# Fitting an antibody to bacterial Gp41

Oily side chains gain from being covered, while charged ones pay a price for leaving water unless they find a partner. The target here, the bacterial protein Gp41, mixes both kinds, so a binder has to bury the first without stranding the second. All structures and binding effects below are computed rather than measured, and they may be mistaken.

Target sequence: MLARILRKLDSLREVPRPAGCKKLKGYKDLWRVRVGDWRVVYIIDDSSKLVSITRVAHRREVYE

The starting antibody Fv, with heavy-chain and light-chain variable domains: VH: EVQLVESGGGLVQPGGSLRLSCAASGFTGNIYYDHWVRQAPGKGLEWVAYILTKYGVTSYADSVKGRFTISADTSKNTAYLQMNSLRAEDTAVYYCARTPLVLKPGKLDLYWGQGTLVTVSS VL: DIQMTQSPSSLSASVGDRVTITCRASQSVYNELAWYQQKPGKAPKLLIYSASSLQSGVPSRFSGSRSGTDFTLTISSLQPEDFATYYCQQDLLLSWTFGQGTKVEIK

Co-folded model of the target and the binder:
């Protein structure tokens, strides 16, 4: 599980908006993707090409 | 048993510099968030900065940008806050706090240190 | 920035009283809100995370609830050890923001 999450974090650096990503409502640069039962919530700074992970949480946390 | 211990606080004149340390024990792993949170005497809590270890991702409160630098040495299980160009309003107890990258369901593995006092005064 | 507006700033209560503290977020933080207790000279102690989840080792007289952007901490029957300052905190963003605090004093 941790290894899958880390691989996802590394891939987000190359493709910040992969298939299945969702923008969190009310925030211009806050996103989430799924990794199994987990949600990766992250920020994209397009001007600097930075992706900052804010949390990795279990899917029962609601991000819509 | 996870413990965080801050050190490096003291009395410093305005314009001076100080480096705080947050040493952790009982923690395993090299990927986590370290935060600094400060509390001025008689006031509330103010987030100062965080670092995501391994990736070196940092962020700062506007009140400290350009003056403070957070860093970490995961081999020593220690985070640092380099504080430059100190002002009287930086006077506070500085706490470090640690959270894991992955939040397990059913509990929050959040840890706080005891705090270290920084006094900026002539 | 997400602002957290906490009320009241202080209150006086007796042992056994039901105490309610509220916190309003300036925009939706979903359920990503924590409540802390702090006693003088001590670090903040986490009571409630994810708006309503009780942290391990915290007495069941503490509870949290959410209605939209309004969050409530309730102490069902105040005990002598509960006289402290309480803070809400959003943790949706790692740039944490805290309410200004509520001091609960003995009447």
């Amino acid at each position: 599980m941790l290894a899958r999450i880390l691989r996802k974090l590394d891939s987000l650096r190359e493709v910040p908006r992969p298939a299945g990503c969702k923008k969190l409502k009310g925030y211009k640069d806050l996103w989430r993707v799924r990794v199994g039962d987990w949600r990766v919530v992250y920020i994209i700074d397009d001007s600097s090409k930075l992706v900052s992970i804010t949390r990795v949480a279990h899917r029962r946390e609601v991000y819509e | 048993e996870v413990q965080l211990v801050e050190s490096g606080g003291g009395l410093v004149q305005p314009g001076g510099s100080l480096r705080l340390s947050c040493a952790a024990s009982g923690f395993t792993g090299n990927i986590y968030y370290d935060h600094w949170v400060r509390q001025a005497p008689g006031k509330g809590l103010e987030w100062v900065a965080y670092i995501l270890t391994k990736y070196g991702v940092t962020s700062y409160a506007d009140s400290v940008k350009g003056r403070f630098t957070i860093s970490a040495d995961t081999s020593k299980n220690t985070a640092y806050l380099q504080m430059n160009s100190l002002r009287a309003e930086d006077t506070a107890v500085y706490y470090c706090a640690r959270t894991p990258l992955v939040l397990k369901p059913g509990k929050l593995d959040l840890y706080w240190g005891q705090g270290t006092l920084v006094t900026v005064s002539s | 920035d997400i602002q957290m507006t906490q009320s009241p700033s202080s209150l006086s209560a007796s042992v056994g009283d039901r105490v309610t503290i509220t916190c309003r977020a300036s925009q939706s933080v979903y359920n990503e809100l924590a409540w802390y207790q702090q006693k003088p000279g001590k670090a903040p102690k986490l009571l409630i995370y994810s708006a309503s989840s009780l942290q391990s080792g915290v007495p069941s007289r503490f509870s949290g609830s959410r209605s939209g952007t309004d969050f409530t901490l309730t102490i069902s029957s105040l005990q002598p050890e509960d006289f402290a300052t309480y803070y809400c905190q959003q943790d949706l963003l790692l740039s944490w923001t805290f309410g200004q605090g509520t001091k609960v004093e003995i009447k």

Residues are numbered sequentially along each chain, with no antibody numbering scheme. Each step tests a set of substitutions against the current lead, the best design so far. At first this is the starting antibody, which has no reliably modelled position on the target.

## Step 1: heavy-chain Tyr55→Leu, Leu103→Ile; light-chain Asn31→Asp, Glu32→Asp

None of the old residues has dependable contacts. Does removing a ring from CDR-H2, reshaping a CDR-H3 side chain and adding negative charge to CDR-L1 help?

The set is disfavored by the calculation and dropped. The pose remains uncertain, so contacts offer no explanation.

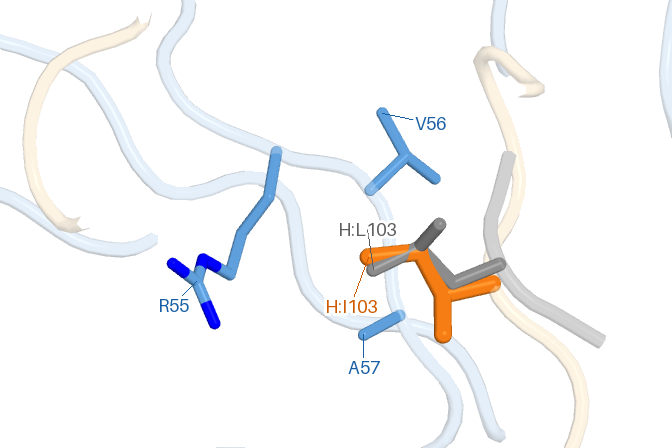
Heavy-chain Leu103→Ile near target Arg55, Val56 and Ala57, with the old side chain gray, the new one orange and the target blue. Here and below, any dashes link polar atoms that lie close in one sampled model; the text counts only contacts that most of the models share.

## Step 2: heavy-chain Tyr33→Leu, Val57→Ser; light-chain Leu92→Trp

The old residues again have no known partners. What happens when CDR-H1 loses a ring, CDR-H2 turns more polar and CDR-L3 gains a large aromatic group?

The modelled interaction gets weaker, and the starting design stays. There is still no trustworthy pose to interpret.

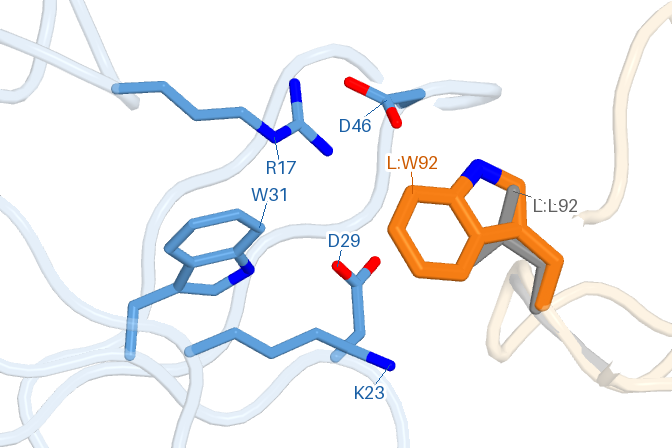
Light-chain Leu92→Trp with target Arg17, Lys23, Asp29, Trp31 and Asp46, the old binder overlaid on the new pose.

## Step 3: heavy-chain Ile31→Val, Lys104→Val; light-chain Tyr30→Glu, Leu92→Tyr

These positions also lack assignable contacts. Is it useful to trim CDR-H1, remove a positive charge from CDR-H3, and put an acid in CDR-L1 and a ring in CDR-L3?

The combination is predicted to be damaging and is discarded. With placement unresolved, the cause is unknown.

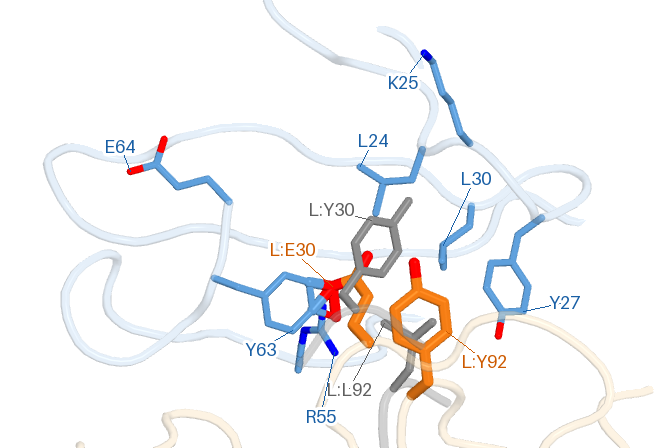
Light-chain Leu92→Tyr and Tyr30→Glu with target residues including Lys25, Tyr27, Leu30, Arg55 and Tyr63.

## Step 4: heavy-chain Ile31→Leu, Tyr55→Leu, Leu103→Pro

Here each heavy-chain loop changes, still without established contacts. Proline restricts the backbone, so how does the antibody respond to a stiffer CDR-H3 and leucines in the other loops?

The substitutions are predicted to be tolerated, with no clear gain, and are not kept. The pose is still unsettled.

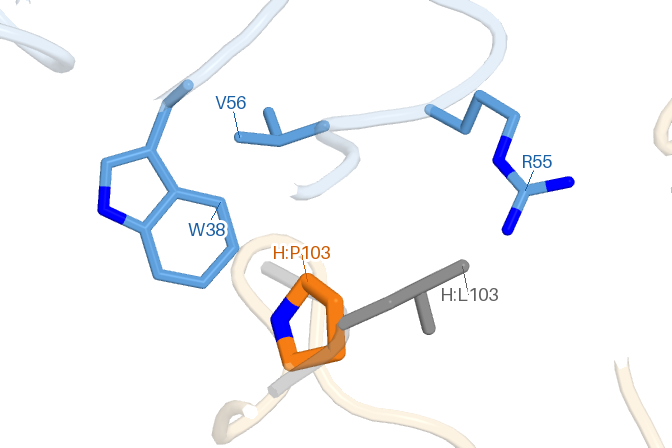
Heavy-chain Leu103→Pro near target Trp38, Arg55 and Val56.

## Step 5: heavy-chain Lys54→Tyr; light-chain Gln27→His, Asn31→Asp

The old polar side chains, in CDR-H2 and CDR-L1, have no defined partners. What do two rings and a shift toward negative charge do?

This design is favored by the calculation and becomes the current lead, with a pose reliable enough to read. Light-chain His27 rests against target Tyr27, while heavy-chain Tyr54 and light-chain Asp31 hold no consistent contact. Ring packing may help, as may the charge shift against an arginine-rich target, but neither is tested alone.

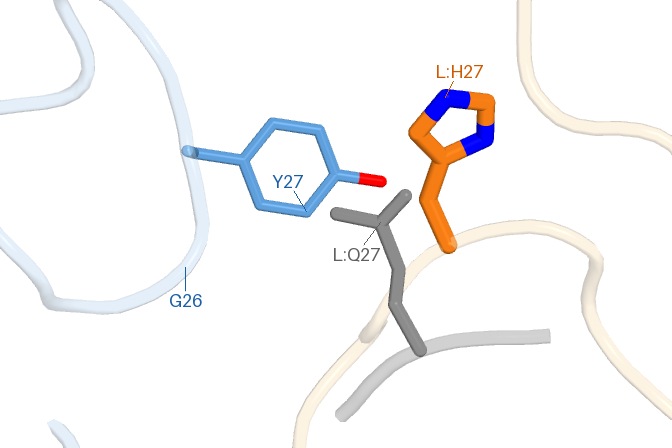
Light-chain Gln27→His beside target Gly26 and Tyr27.

## Step 6: heavy-chain Leu52→Asn, Tyr55→Leu, Leu103→Pro

In CDR-H2, Leu52 has no lasting contact, while Tyr55 covers target helix residues Leu6, Leu9 and Arg13 and hydrogen-bonds to Asp10. Leu103 in CDR-H3 forms a backbone hydrogen bond with target Val56. How does replacing all three turn out?

The set is predicted to stabilize the complex and is carried forward. Heavy-chain Leu55 meets target Arg13 and Ile53, Asn52 grazes Ile53, and Pro103 lies against Trp38 and Val56, although heavy-chain Leu101 leaves Val56.

Meanwhile, heavy-chain Tyr54 takes over the contacts with target Leu6, Leu9 and Asp10. That handover may explain why the ring at 55 can go. In step 4, the same leucine and proline brought no gain in a design lacking Tyr54.

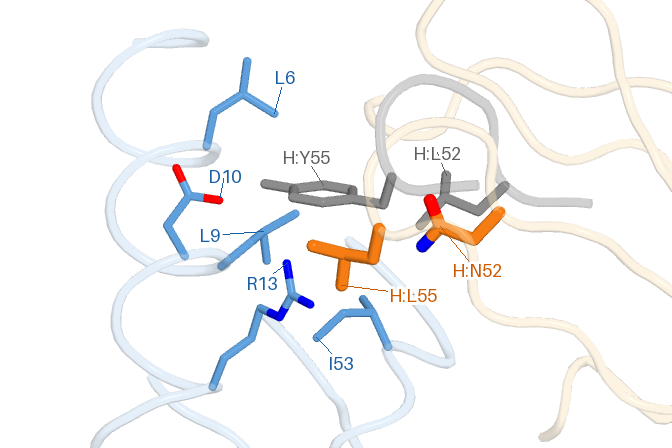
Heavy-chain Tyr55→Leu and Leu52→Asn with target Leu6, Leu9, Asp10, Arg13 and Ile53.

## Step 7: heavy-chain Tyr33→Asp, Val57→Ser, Pro105→Val; light-chain Ser50→Gln

Heavy-chain Tyr33 hydrogen-bonds to the target's Ile53 backbone, Val57 skims residues 50 to 52, and Pro105 sits against Trp38 and His58. Light-chain Ser50, in CDR-L2, hydrogen-bonds to target Arg59. Does a more polar surface suit these spots?

The calculation disfavors it, leaving the current lead unchanged. Heavy-chain Asp33 finds no stable partner, and Pro103 loses target Val56. Heavy-chain Ser57 meets target Ser52, Val105 keeps proline's partners, and light-chain Gln50 bonds to target Glu61. An unpaired charge replacing a ring beside the target strand is a plausible cost.

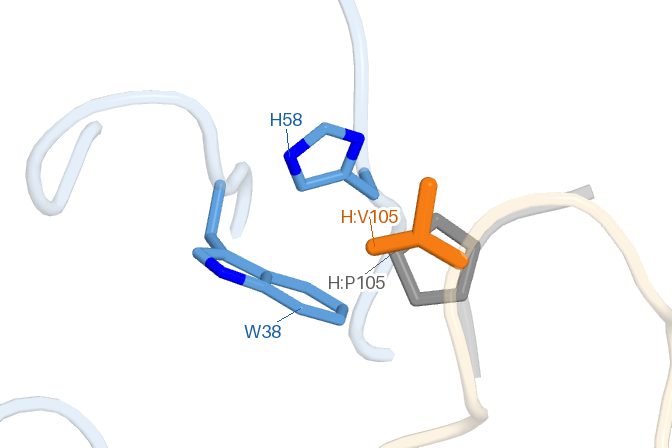
Heavy-chain Pro105→Val beside target Trp38 and His58.

## Step 8: heavy-chain Tyr33→Trp; light-chain Ser28→Pro, Glu32→Asp, Leu94→Ala

Heavy-chain Tyr33 still bonds to target Ile53. Light-chain Ser28 bonds through its backbone to target Tyr27, and Leu94 touches Thr54. Light-chain Glu32 forms salt bridges with target Arg55 and Arg59 and hydrogen-bonds to Tyr63. What follows from a bigger ring, a proline and two shorter side chains?

The modelled interaction gets stronger, and all four are kept. Heavy-chain Trp33 covers target Ile53 and Thr54. Light-chain Pro28 preserves the backbone bond, and Asp32 retains target Arg55 and Tyr63 but gives up Arg59.

Light-chain Ala94 pairs backbone to backbone with target Thr54, while Leu92 and Leu93 gain target Val41 and Leu30, respectively. The smaller alanine may let CDR-L3 settle closer to the strand.

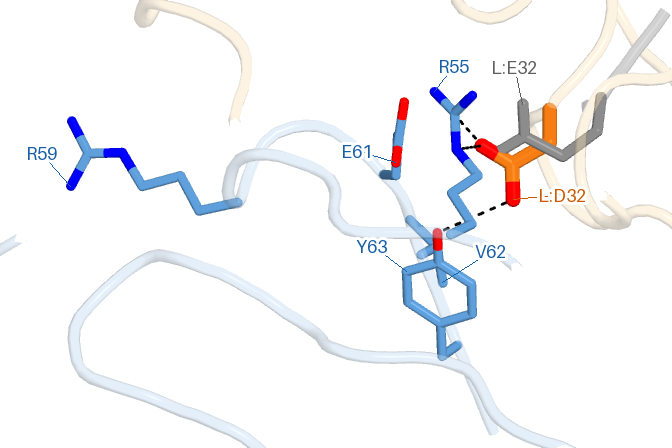
Light-chain Glu32→Asp with target Arg55, Arg59, Glu61, Val62 and Tyr63.

## Step 9: heavy-chain Val57→Ser, Thr99→Ser, Lys107→Thr

Neither Val57 in CDR-H2 nor the two CDR-H3 residues now touches the target consistently. Can small hydroxyl-bearing side chains matter here?

They are predicted to be advantageous and join the current lead. None makes a persistent contact, so the interface does not explain the gain. Loop shape or reduced positive charge might contribute.

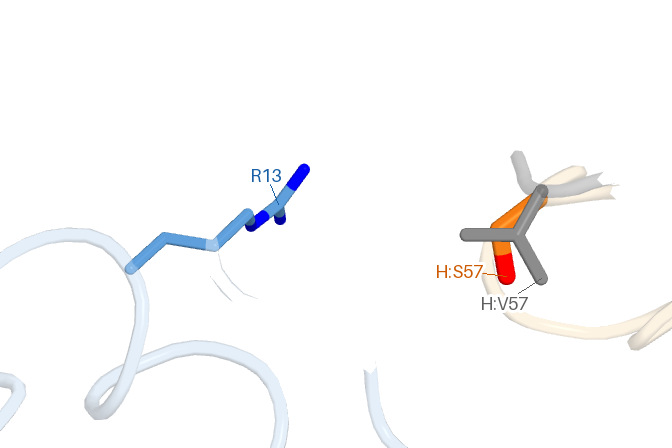
Heavy-chain Val57→Ser shown with target Arg13.

## Step 10: heavy-chain Trp33→Phe; light-chain Asp32→Glu, Ser50→Leu

Heavy-chain Trp33 covers target Ile53 and Thr54. Light-chain Asp32 now pairs with target Arg39 and Arg55, and Ser50 has no regular partner. How do a smaller ring, a longer acid and an added leucine compare?

The modelled interaction is about the same, so the current lead stands. Heavy-chain Phe33 keeps only target Thr54, and light-chain Leu50 reaches target Glu61. Light-chain Glu32 contacts target Arg55 and Tyr63 but approaches the like charge of Glu61, while light-chain Asp91 loses its bonds to Arg55. Gains and losses may cancel.

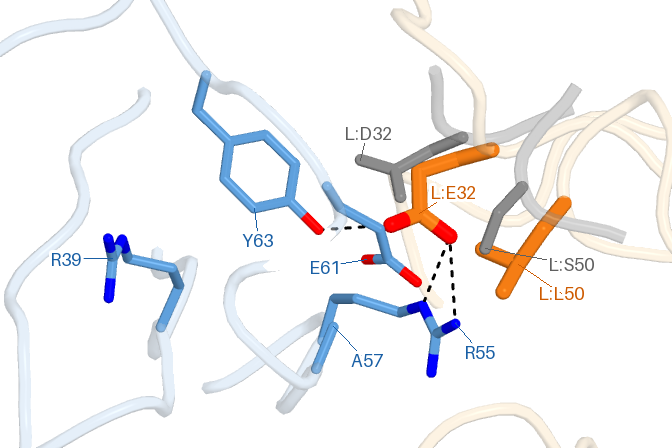
Light-chain Asp32→Glu and Ser50→Leu with target Arg39, Arg55, Ala57, Glu61 and Tyr63.

## Step 11: heavy-chain Ile31→Leu, Val102→Ile, Leu108→Tyr, Leu110→Val

Ile31 touches target Leu6, and Val102 nestles among target Leu2, Ile5, Trp38 and Val56. Further along CDR-H3, Leu108 and Leu110 lack steady contacts. What does resizing these nonpolar residues do?

The calculation favors the set, which becomes the current lead. Heavy-chain Leu31 adds target Leu2, and Ile102 adds Leu6. Heavy-chain Tyr108 only brushes target Arg55, and Val110 finds no partner. Fuller coverage of the hydrophobic patch between helix and strands is a likely contributor.

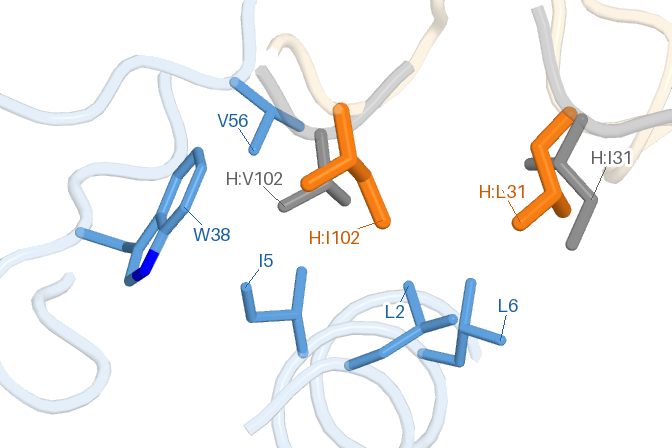
Heavy-chain Val102→Ile and Ile31→Leu with target Leu2, Ile5, Leu6, Trp38 and Val56.

## Step 12: heavy-chain Leu55→Ile, Ile102→Asn, Pro103→Asp

Leu55 rests on target Ile53, Ile102 fills the hydrophobic patch, and Pro103 lightly touches target Trp38 and Val56. How does the complex respond to a leucine isomer in CDR-H2 and two polar residues in CDR-H3?

These substitutions are predicted to destabilize it and are set aside. Heavy-chain Ile55 keeps its partner and Asp103 bonds to the target's Leu2 backbone, but Asn102 retains only a glancing contact with Trp38. The new hydrogen bond probably cannot repay the lost nonpolar burial.

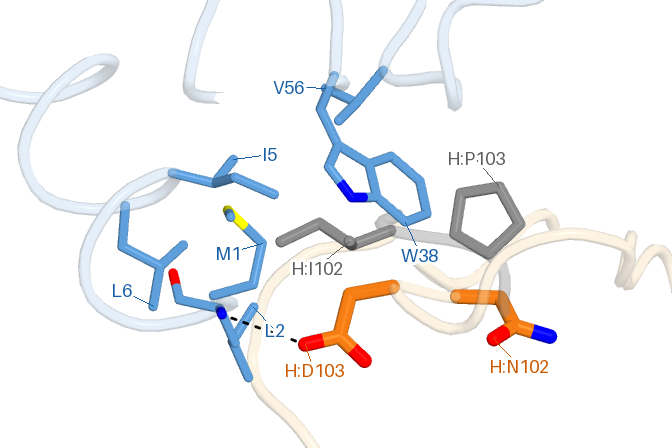
Heavy-chain Ile102→Asn and Pro103→Asp with target residues including Leu2, Ile5, Leu6, Trp38 and Val56.

## Step 13: heavy-chain Pro103→Ile; light-chain His27→Gln, Pro28→Ser

Heavy-chain Pro103 skims target Trp38 and Val56, while light-chain His27 and Pro28 both lean on target Tyr27. Replacing proline frees a backbone NH for hydrogen bonding, so what is the net effect?

The modelled interaction weakens, and nothing is kept. Heavy-chain Ile103 forms backbone bonds with target Val56 and His58, but Ile102 loses Leu2 and Leu6. Light-chain Gln27 and Ser28 both bond to target Tyr27, though serine lacks proline's packing, and Ala94 loses its backbone pairing with Thr54. CDR-H3 may be gaining the strand at the expense of the helix.

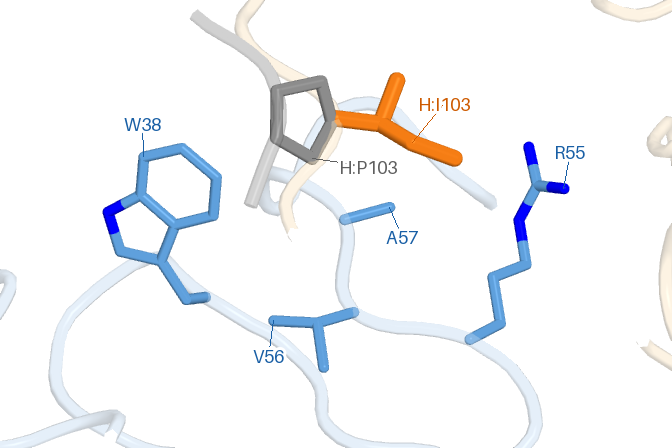
Heavy-chain Pro103→Ile with target Trp38, Arg55, Val56 and Ala57.

## Step 14: heavy-chain Trp33→Phe, Pro105→Leu; light-chain His27→Gln, Asp31→Asn

Heavy-chain Trp33 covers target Ile53 and Thr54, and Pro105 meets Trp38 and His58. Light-chain His27 touches target Tyr27, while Asp31 sits close to the like-charged Glu61. What comes of neutralizing that acid while changing the other three?

The set is predicted to be tolerated without improvement, so the current lead stays. Heavy-chain Phe33 again loses target Ile53, and Leu105 keeps proline's partners. Light-chain Gln27 holds target Tyr27 and bonds to the Gly26 backbone, while Asn31 hardly meets Glu61. Relief of repulsion may offset lost packing.

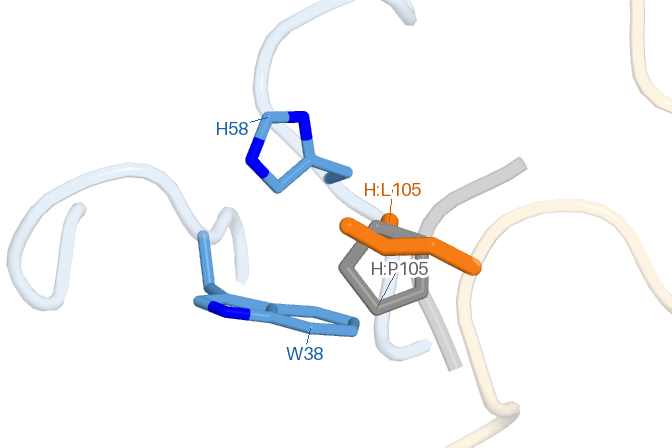
Heavy-chain Pro105→Leu beside target Trp38 and His58.

## Step 15: heavy-chain Tyr54→Leu, Ile102→Leu; light-chain Leu92→Phe, Ser95→Thr

Heavy-chain Tyr54 lies against target Leu6 and hydrogen-bonds to Asp10, and Ile102 spans the hydrophobic patch. Light-chain Leu92 touches target Tyr27, Leu30, Val41 and Tyr63, while Ser95 has no steady partner. Are these largely nonpolar alternatives interchangeable with them?

The set is predicted to be damaging and is dropped. Heavy-chain Leu54 loses the Asp10 bond and only grazes the target helix, while Leu102 keeps just Trp38 and Val56. Light-chain Phe92 retains leucine's partners, and Thr95 brushes target Thr54. Reduced contact with the helix is the likeliest cause.

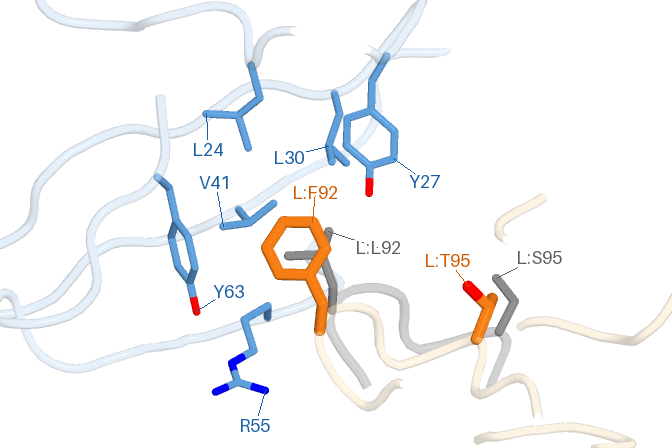
Light-chain Leu92→Phe and Ser95→Thr with target residues including Tyr27, Leu30, Val41, Arg55 and Tyr63.

## The resulting design

The best design is that of step 11, carrying the substitutions from steps 5, 6, 8, 9 and 11. It is predicted to bind far better than the start, with a confidently modelled interface.

Its sequence: VH: EVQLVESGGGLVQPGGSLRLSCAASGFTGNLYWDHWVRQAPGKGLEWVAYINTYLGSTSYADSVKGRFTISADTSKNTAYLQMNSLRAEDTAVYYCARSPLIPKPGTYDVYWGQGTLVTVSS VL: DIQMTQSPSSLSASVGDRVTITCRASHPVYDDLAWYQQKPGKAPKLLIYSASSLQSGVPSRFSGSRSGTDFTLTISSLQPEDFATYYCQQDLLASWTFGQGTKVEIK

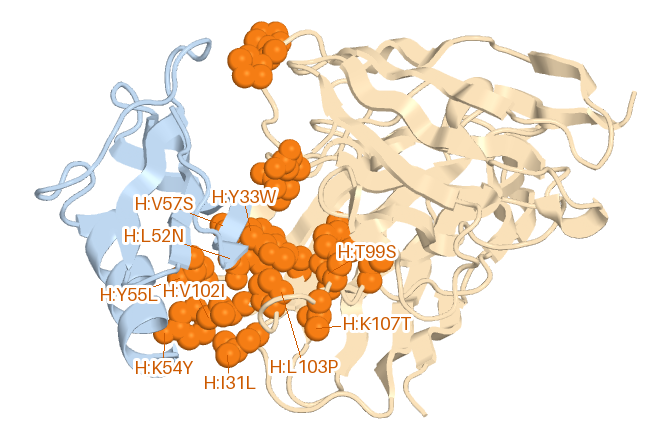
The whole final complex, with the target pale blue, the binder pale orange and side chains that differ from the start as orange spheres.

## What this target wants from a binder

Since substitutions come in groups, the preferences at single positions are inferences. The predictions favor nonpolar cover for target Leu2, Ile5, Leu6, Trp38 and Val56, supplied by heavy-chain Leu31 and Ile102, with Pro103 alongside. Heavy-chain Tyr54 offers both a ring for target Leu6 and a hydroxyl for Asp10. Heavy-chain 33 appears to suit a large aromatic over target Ile53 and Thr54, with Leu55 nearby, while proline or leucine at 105 can cover Trp38 and His58.

On the light chain, the predictions favor acids at 32 and 91 for target Arg55, and a small residue at 94 whose backbone pairs with Thr54. Light-chain His27 and Pro28 pack against target Tyr27, and the nonpolar Leu92 and Leu93 cover the area around target Leu30.

The calculations argue against polar residues in the hydrophobic patch, an unpaired acid at heavy-chain 33, and changes that win hydrogen bonds while giving up the helix. Shape seems to count as well, since even leucine at heavy-chain 102 appears to reach less of the patch than isoleucine.